# Study Guide: A Nanobody on an HNH Endonuclease

## The two chains

The target is an HNH endonuclease, possibly one domain of it, from a family of enzymes that cut nucleic acids. The binder is a nanobody, a single antibody domain that makes contact mainly through three loops, CDR1 to CDR3. Structures and outcomes here are all computed predictions; none come from measurements. Residues are counted straight along each chain, not by an antibody numbering scheme.

Target sequence: MVKTYVKDGIEYTSSNHRMIYNPEFHFKHNKAWTLKDIAYLCGMWESTKKKDISLALGRTEGTCMSKVCGLKKRGEFNRYKRMFKEV

Starting binder sequence: QVQLVESGGGLVQAGGSLRLSCAASGRNFRDFTMGWFRQAPGKERDIVAAIHDDDGKGYYADSVKGRFTISRDNAKNTVYLQMNSLKPEDTAVYYCNALYFPLRSGSFGHSWGQGTQVTVSS

Predicted complex (target, then binder):
């Protein structure tokens, strides 16, 4: 059982203070990943706070972390990272 | 090439309001996911709000939800940030960001504006 708390009407985990699934923030929860979202995830991963990436993508931090882990295990992470270019 | 130009920053008393604008150059603005970030002195740059190309709805950091509103006008290639009930903690340089947009190569670009200072005095 994960201990949680509520602050300003939003529920968080007690252990690491991450927002629990909330459809007002995580609007793509359980939706398929698009190429653009994967490119953003990988391109921003090493330079941006995970909670900011979570908000930008509309997915929980846990979902974003799991996706990156899977991509790195399959050797795909750097390919998607290179698809994301600062212009 | 995409260029982003912010405007509307300034000095305001706590409890006041400001409206930031970000004019984007480039084609296919409607395909851009746009956002606002801010950076206070000595701190990391943090997302404030985003407005997605998919649904046009604004999404916000918990620290500004209910006080700030992001919107876009695709005819004018402009994104806005309406900031109400401003607090001294909102003092920062605010950056417009094209979080991602498609490139002709099949890759995706992102781009930052130069920033506009917002200062909220108590």
């Amino acid at each position: 059982m994960v201990k949680t708390y509520v602050k300003d009407g939003i529920e968080y985990t007690s252990s690491n203070h991450r927002m629990i699934y909330n459809p007002e923030f995580h609007f793509k929860h359980n939706k398929a990943w698009t190429l653009k979202d994967i490119a953003y995830l990988c391109g921003m991963w090493e330079s941006t706070k995970k909670k900011d990436i979570s908000l930008a993508l509309g997915r929980t931090e846990g979902t974003c972390m799991s996706k990156v882990c899977g991509l790195k295990k399959r050797g795909e992470f750097n390919r998607y990272k290179r698809m994301f270019k600062e212009v | 090439q995409v260029q982003l130009v912010e405007s509307g920053g300034g000095l305001v008393q706590a409890g006041g309001s400001l409206r930031l604008s970000c004019a984007a150059s480039g084609r296919n603005f409607r395909d851009f996911t746009m956002g606002w970030f801010r950076q206070a002195p000595g701190k990391e740059r943090d997302i404030v709000a985003a407005i997605h190309d998919d649904d046009g709805k604004g999404y916000y950091a918990d620290s500004v939800k209910g006080r700030f509103t992001i919107s876009r006008d695709n005819a004018k290639n402009t994104v806005y940030l309406q900031m109400n009930s401003l607090k001294p903690e909102d003092t920062a340089v605010y950056y417009c960001n094209a979080l991602y947009f498609p490139l002709r190569s099949g890759s995706f670009g992102h781009s930052w504006g130069q920033g506009t200072q917002v200062t909220v005095s108590s």

## The site

The modelled site has three parts. A helix runs through the target's L35, K36, D37, A39, Y40 and M44, offering both greasy surface and charge. Beside it, the strand M83 to E86 and the adjoining V87 offer an edge for backbone pairing. Around them lie D52 to A56 and the loop residues F25 and F27.

In the starting binder, CDR3 covers the helix and strand: L99 packs on the target's Y40 and A56, F108 packs on L35, K36 and A39, and the backbones of F108 and H110 pair with the strand. In CDR2, D53 and D54 form salt bridges with the target's lysines. The framework adds charge pairs, D46 with K49 and K65 with E24.

Each trial is compared with the running best, the strongest design so far by prediction. Try to answer each question before reading on.

## The end of CDR3, along the strand

Trial 1. G109 sits late in CDR3 and, having no side chain, only grazes the target's K85. What's the effect of G109→H on binding to the target?

Prediction: Positive, by a large margin; this becomes the running best. H109 packs on the target's K85 and V87, probably because the ring supplies surface that glycine lacks. Nearby contacts also shift: the binder's D31 and T33 now hydrogen-bond to K36.

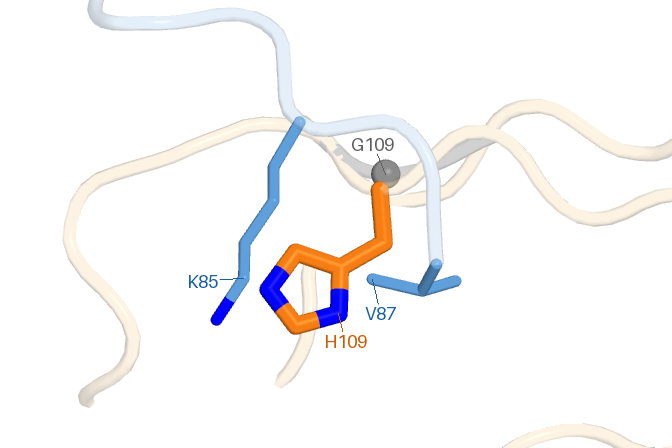
Close-up of G109→H, with the old side chain in gray, the new one in orange and the target's K85 and V87 in blue. Only one of the repeated predictions is pictured each time, with dashes for its possible hydrogen bonds; some don't hold up in repeat predictions, and the text doesn't count them.

## Around K36, from three loops

Trial 2. T33, in CDR1, hydrogen-bonds to the target's K36. F108, in CDR3, packs on L35, K36 and A39 while its backbone pairs with M83 and K85. Would T33→D and F108→Y together make the binder better?

Prediction: Probably not; it looks far worse, and the running best stays. The model finds no clear pose for the variant. An acid near K36 sounds favorable, so charge doesn't explain the result. The hydroxyl that F108→Y adds to a greasy contact may be the cost, but the two edits can't be separated.

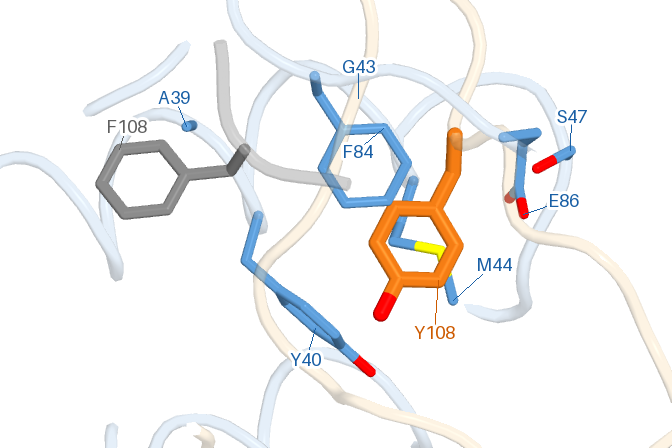
Close-up of F108→Y, laid onto the earlier design's pose, with the target's A39, Y40, G43, M44, S47, F84 and E86.

Trial 3. D31, in CDR1, hydrogen-bonds to the target's K36 through its backbone, and D53, in CDR2, forms a salt bridge with the same lysine. Evaluate the effect of D31→E and D53→N on the affinity of the binder for the target.

Prediction: Affinity decreases sharply, and the running best is unchanged. Again no clear pose emerges. D53→N removes a negative charge facing K36, which may contribute, though D31→E could matter too.

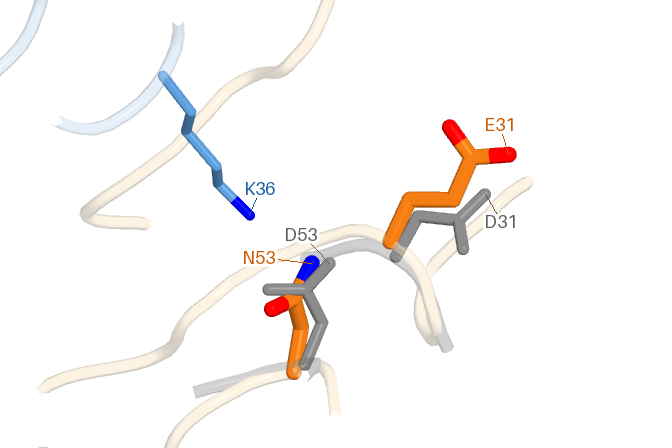
Close-up of D31→E and D53→N, laid onto the earlier design's pose, with the target's K36.

## Position 99, over the helix

Trial 4. In the running best, L99 of CDR3 packs on the target's K36, Y40 and F84. What's the effect of L99→Q on binding to the target?

Prediction: Negative, strongly so; the edit is dropped. The binding pose is no longer clear. Glutamine is similar in size but polar, so it probably pays to leave water without regaining the greasy contact.

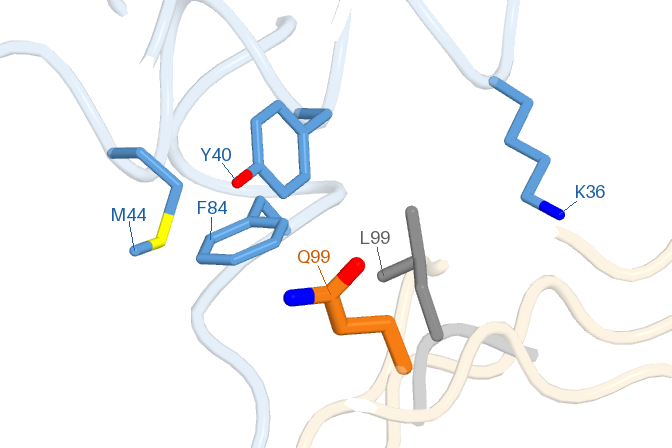
Close-up of L99→Q with the target's K36, Y40, M44 and F84.

Trial 5. The same L99, with the same three neighbors, is changed to an acid. Would L99→D make the binder better?

Prediction: Probably not; it looks far worse, and the running best stays. No clear pose is found here either. K36 might seem a partner for the new charge, but aspartate is short and costly to bury beside Y40 and F84, which is the likelier reason.

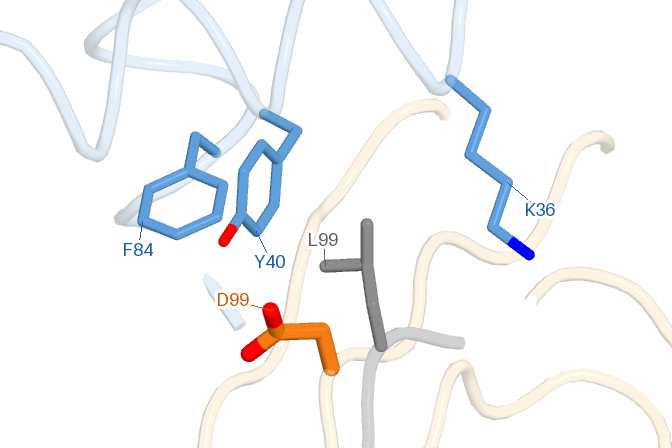
Close-up of L99→D with the target's K36, Y40 and F84.

Trial 6. L99 still packs on K36, Y40 and F84. H110, near the end of CDR3, packs on the target's M44, F84 and E86, hydrogen-bonds to E86, and pairs its backbone with K85 and V87. Evaluate the effect of L99→Y and H110→N on the affinity of the binder for the target.

Prediction: Affinity increases plainly, and both edits are carried forward. Y99 keeps all three packing contacts, and its side chain adds hydrogen bonds to the backbone of K36 and Y40. N110 loses M44 but keeps its other contacts. An aromatic ring with a polar end probably suits this mixed surface, though the pair shares the credit.

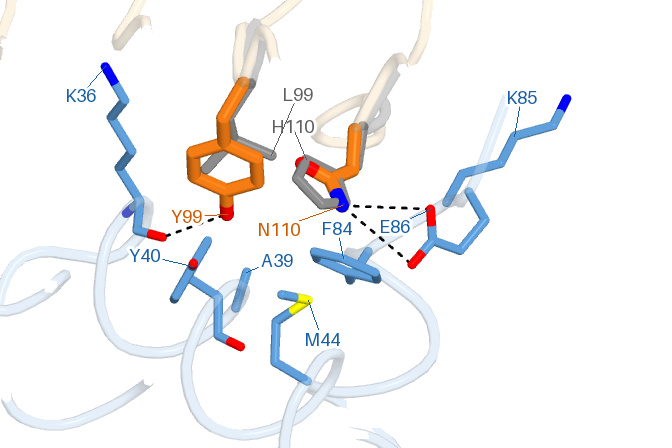
Close-up of L99→Y and H110→N with the target's K36, A39, Y40, M44, F84, K85 and E86.

## The two ends of CDR3

Trial 7. H109 packs on the target's K85 and V87. N110 packs on F84 and E86, hydrogen-bonds to E86, and keeps the backbone pairing. What's the effect of H109→R and N110→L on binding to the target?

Prediction: Neutral, so the running best stays. R109 keeps K85 but loses V87. L110 gains M44 and loses the hydrogen bond to E86, while the backbone pairing holds. Greasy contact gained and polar contact lost may roughly cancel.

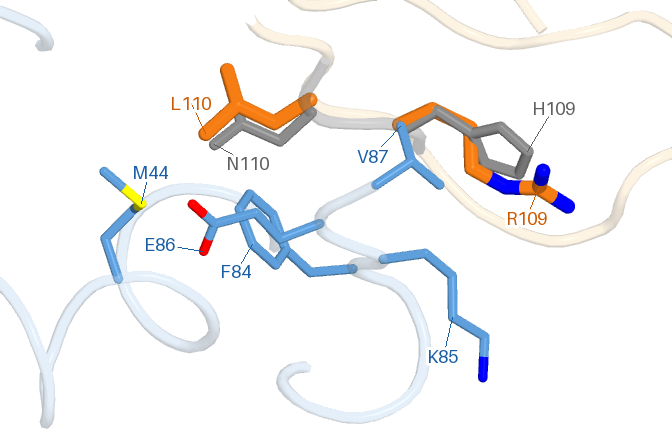
Close-up of H109→R and N110→L with the target's M44, F84, K85, E86 and V87.

Trial 8. D54, in CDR2, now only grazes the target's K28. Y99 packs on K36, Y40 and F84 and hydrogen-bonds to the backbone of K36 and Y40. Would D54→N and Y99→F make the binder better?

Prediction: Probably not; it looks worse, and the running best stays. F99 keeps the packing and adds A39, but without a hydroxyl it loses both hydrogen bonds, a likely cost. N54 has no steady contact, and its share is unresolved.

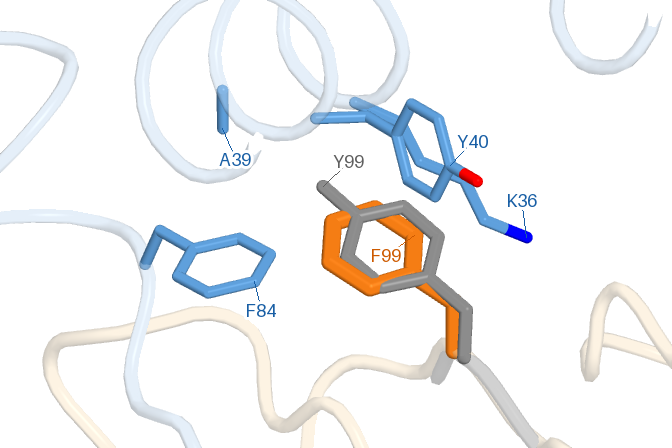
Close-up of Y99→F with the target's K36, A39, Y40 and F84.

Trial 9. T33 hydrogen-bonds to the target's K36, and Y99 has the packing and hydrogen bonds just described. Evaluate the effect of T33→V and Y99→W on the affinity of the binder for the target.

Prediction: Affinity decreases sharply; neither edit is kept. V33 hardly reaches K36, and W99 packs on K36 and Y40 but loses F84 and both hydrogen bonds. Lost polar contacts at both positions probably hurt, and a larger ring does not make up for them.

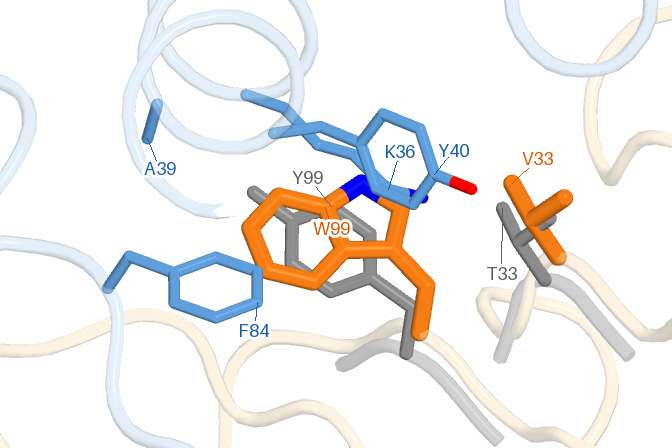
Close-up of T33→V and Y99→W with the target's K36, A39, Y40 and F84.

Trial 10. Y99 lies over K36, Y40 and F84, while N110 packs on F84 and E86 and hydrogen-bonds to E86. What's the effect of Y99→R and N110→D on binding to the target?

Prediction: Negative, by a wide margin; the running best stays. The model settles on no clear pose. Each edit places a charge near a like one, arginine by K36 and aspartate by E86, so repulsion is a reasonable suspect.

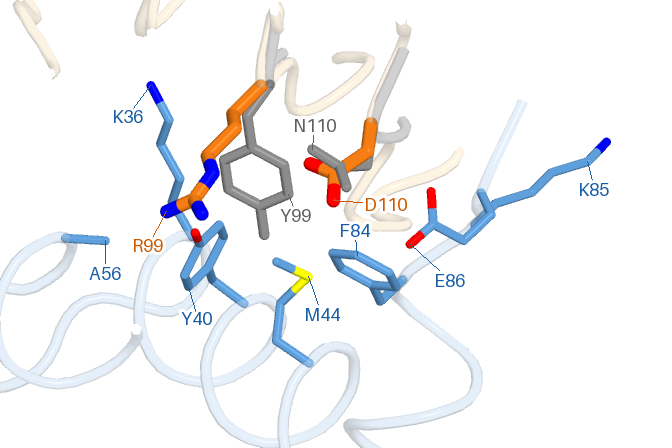
Close-up of Y99→R and N110→D, laid onto the earlier design's pose, with the target's K36, Y40, M44, A56, F84, K85 and E86.

Trial 11. Y99 has the same contacts as before, and S107, in CDR3, packs on the target's M83. Would Y99→N and S107→Y make the binder better?

Prediction: Probably not; it looks far worse, and both edits are dropped. N99 touches only Y40, while Y107 packs on M83 and gains K85. The small, polar asparagine probably can't replace the tyrosine ring, but this pair alone doesn't prove which edit is to blame.

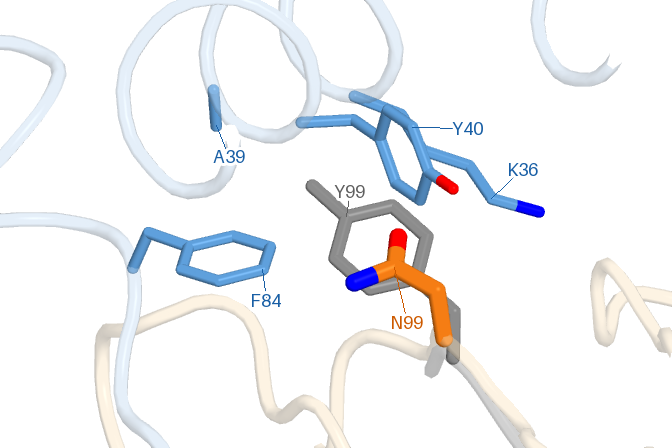
Close-up of Y99→N with the target's K36, A39, Y40 and F84.

## Serines and H109 beside the strand

Trial 12. S107 packs on the target's M83, and S111, at the end of CDR3, only grazes V87. Evaluate the effect of S107→D and S111→D on the affinity of the binder for the target.

Prediction: Affinity decreases sharply, and the running best stays. No clear pose appears. Acids near K85 might have been expected to help, and the contacts don't explain why they don't.

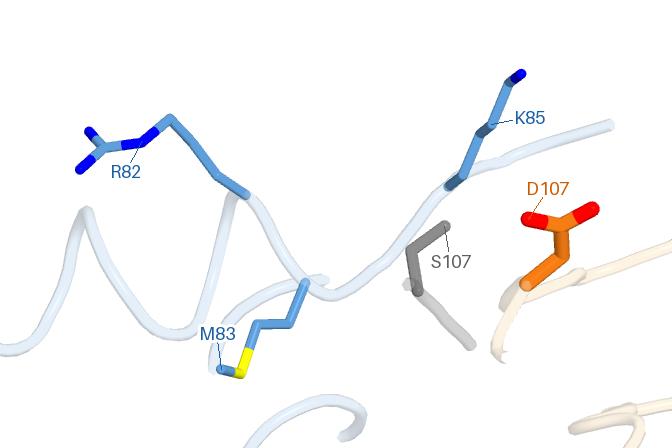
Close-up of S107→D, laid onto the earlier design's pose, with the target's R82, M83 and K85.

Trial 13. H109 packs on the target's K85 and V87. What's the effect of H109→K, made alone, on binding to the target?

Prediction: Neutral; the running best is unchanged. K109 keeps V87 and gives up K85, which S107 now touches. Lysine's long chain can probably cover V87 about as usefully as the histidine ring.

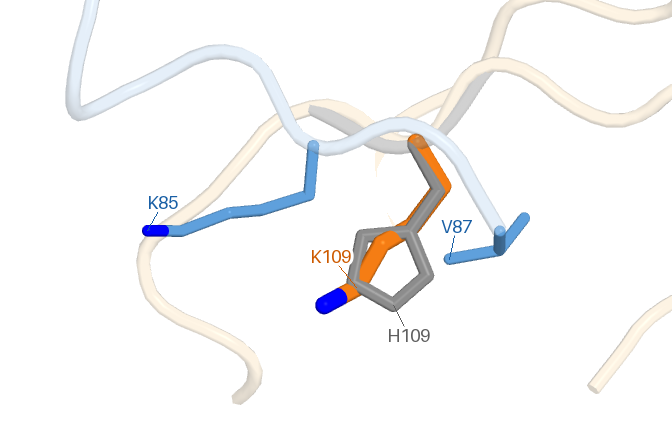
Close-up of H109→K with the target's K85 and V87.

## CDR1, CDR2 and the core of CDR3

Trial 14. T33 hydrogen-bonds to the target's K36, and Y59, at the end of CDR2, packs on F27. Would T33→K and Y59→V make the binder better?

Prediction: Probably, yes, by a plain margin, and both edits are carried forward. K33 packs on Y40 and A56, and its side chain hydrogen-bonds to the backbone of A56. V59 keeps F27 and adds L55. The longer lysine probably reaches surface that threonine can't, but the edits aren't tested apart.

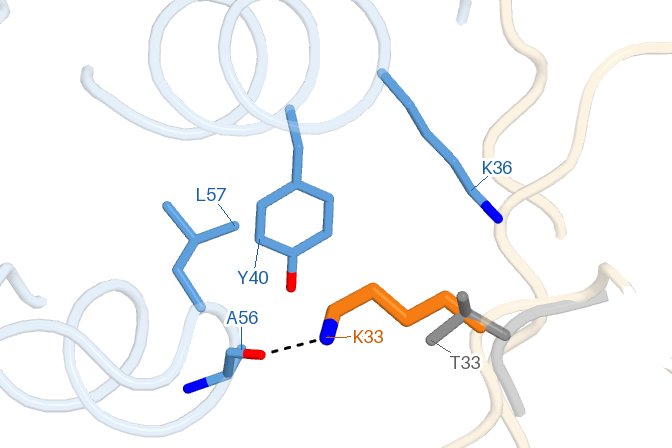
Close-up of T33→K with the target's K36, Y40, A56 and L57.

Trial 15. H52, in CDR2, packs on the target's F27. F108 packs on L35, K36 and A39, with its backbone paired to M83 and K85. Evaluate the effect of H52→F and F108→Q on the affinity of the binder for the target.

Prediction: Affinity decreases sharply; the running best stays. The pose is unclear. Replacing a greasy ring with a polar amide at 108 is the likelier cost, since phenylalanine at 52 would still offer a ring to F27, but that is not isolated.

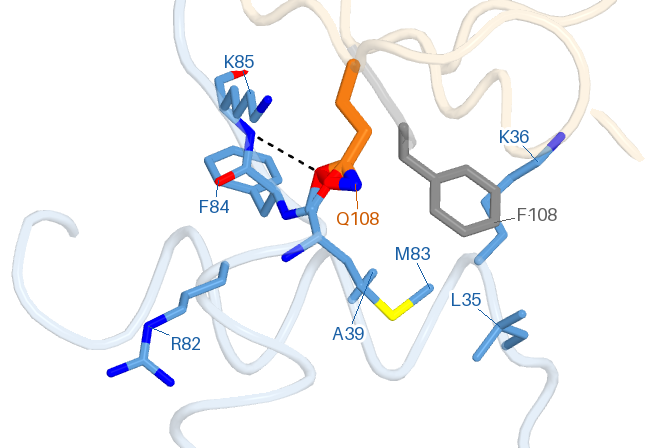
Close-up of F108→Q with the target's L35, K36, A39, R82, M83, F84 and K85.

Trial 16. Y99 and F108, the two CDR3 rings over the helix, change together and keep their familiar contacts until then. What's the effect of Y99→D and F108→R on binding to the target?

Prediction: Negative, and strongly; neither edit is kept. No clear pose is found. Both rings give way to charged side chains, which probably removes much of the greasy contact with the helix.

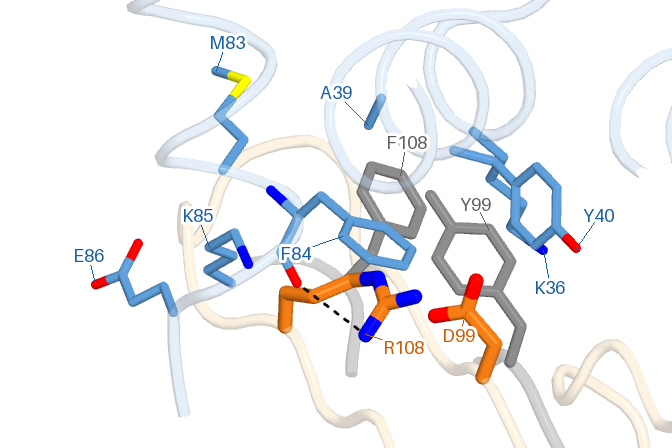
Close-up of Y99→D and F108→R with the target's K36, A39, Y40, M83, F84, K85 and E86.

## Position 107, and the helix from both sides

Trial 17. S107 now packs on the target's M83 and K85. Would S107→Y, made alone, make the binder better?

Prediction: Probably not; it looks unchanged, so the running best stays. Y107 packs on R82 and M83 but leaves K85, and the binder's K33 loses its packing on A56. Gains and losses may balance. The result also suggests that Y99→N did most of the harm in trial 11, although the background there was different.

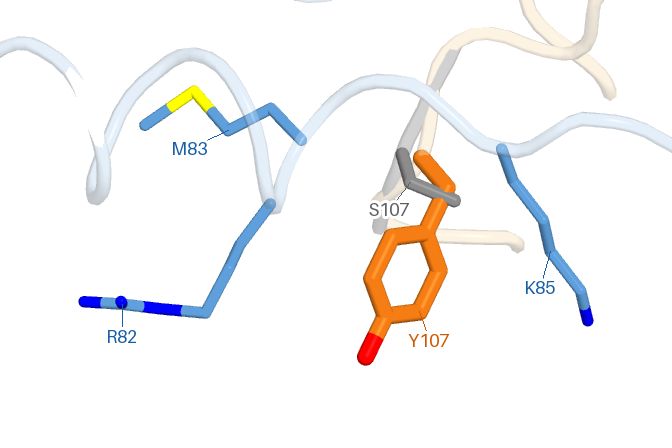
Close-up of S107→Y with the target's R82, M83 and K85.

Trial 18. K33 packs on the target's Y40 and A56 and hydrogen-bonds to the backbone of A56. Y99 packs on K36, Y40 and F84, with hydrogen bonds to the backbone of K36 and Y40. Evaluate the effect of K33→T and Y99→L on the affinity of the binder for the target.

Prediction: Affinity decreases plainly, and the running best stays. T33 returns to a hydrogen bond with K36, and L99 keeps its packing without the hydrogen bonds. Lost polar contacts probably matter, though the edits share the blame.

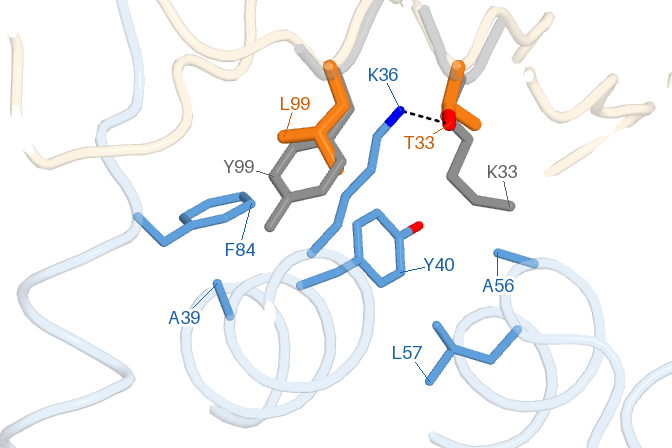
Close-up of K33→T and Y99→L with the target's K36, A39, Y40, A56, L57 and F84.

Trial 19. D53 now lies near the target's D37, a like charge, and Y99 keeps its packing and hydrogen bonds. What's the effect of D53→N and Y99→L on binding to the target?

Prediction: Negative, by a large margin; the running best is unchanged. N53 only grazes K36, and L99 again packs without hydrogen bonds. Removing a charge near D37 might have been expected to help, so the contacts don't fully explain the size of the loss.

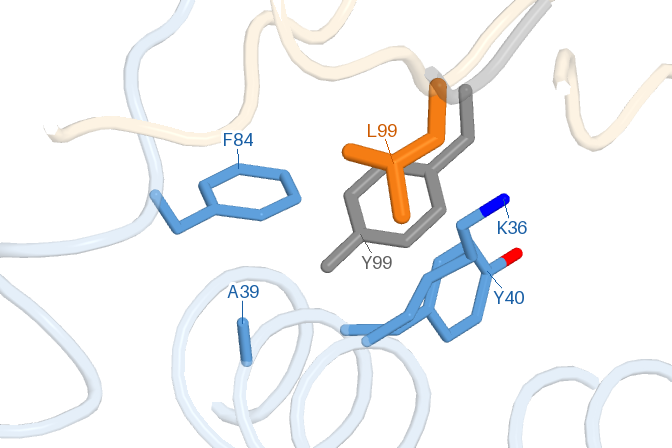
Close-up of Y99→L with the target's K36, A39, Y40 and F84.

## The best design

The best design overall is the one from trial 14. It differs from the start by T33→K, Y59→V, L99→Y, G109→H and H110→N, and is predicted to bind far better.

Final binder sequence: QVQLVESGGGLVQAGGSLRLSCAASGRNFRDFKMGWFRQAPGKERDIVAAIHDDDGKGVYADSVKGRFTISRDNAKNTVYLQMNSLKPEDTAVYYCNAYYFPLRSGSFHNSWGQGTQVTVSS

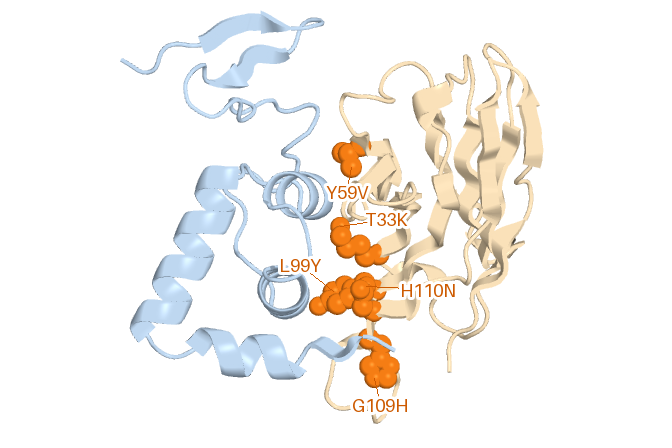
The whole final complex, with the target in pale blue, the binder in pale orange and the side chains that differ from the start as orange spheres.

## What this target wants from a binder

The predictions favor a CDR3 that lays rings over the helix and pairs its backbone with the strand. Position 99 wants a side chain that packs on K36, Y40 and F84 and also hydrogen-bonds; tyrosine does both. Glutamine and aspartate each look far worse than leucine when tested alone. Phenylalanine, tryptophan, leucine, asparagine, arginine and aspartate all appear in losing pairs against tyrosine, so their separate costs are less certain.

Position 108 is best left as phenylalanine: tyrosine, glutamine and arginine all fall in far worse designs, though never alone. Position 109 wants a side chain rather than none, and histidine and lysine look equivalent. Position 110 seems to accept asparagine, and perhaps leucine, while an acid beside E86 is a risk. Position 107 tolerates serine or tyrosine; aspartate there is doubtful.

In CDR1, lysine at 33 is favored for its reach to Y40 and A56, tested only alongside valine at 59, which packs on F27 and L55. In CDR2, D53 is worth keeping, since both designs that lose it fall far behind, though each carries a second edit. The framework charge pairs with K49 and E24 persist from start to finish but were never varied, so their value is untested.

Above all, the predictions advise against putting polar or charged side chains in place of the CDR3 rings over the helix, and against setting like charges beside K36 or E86.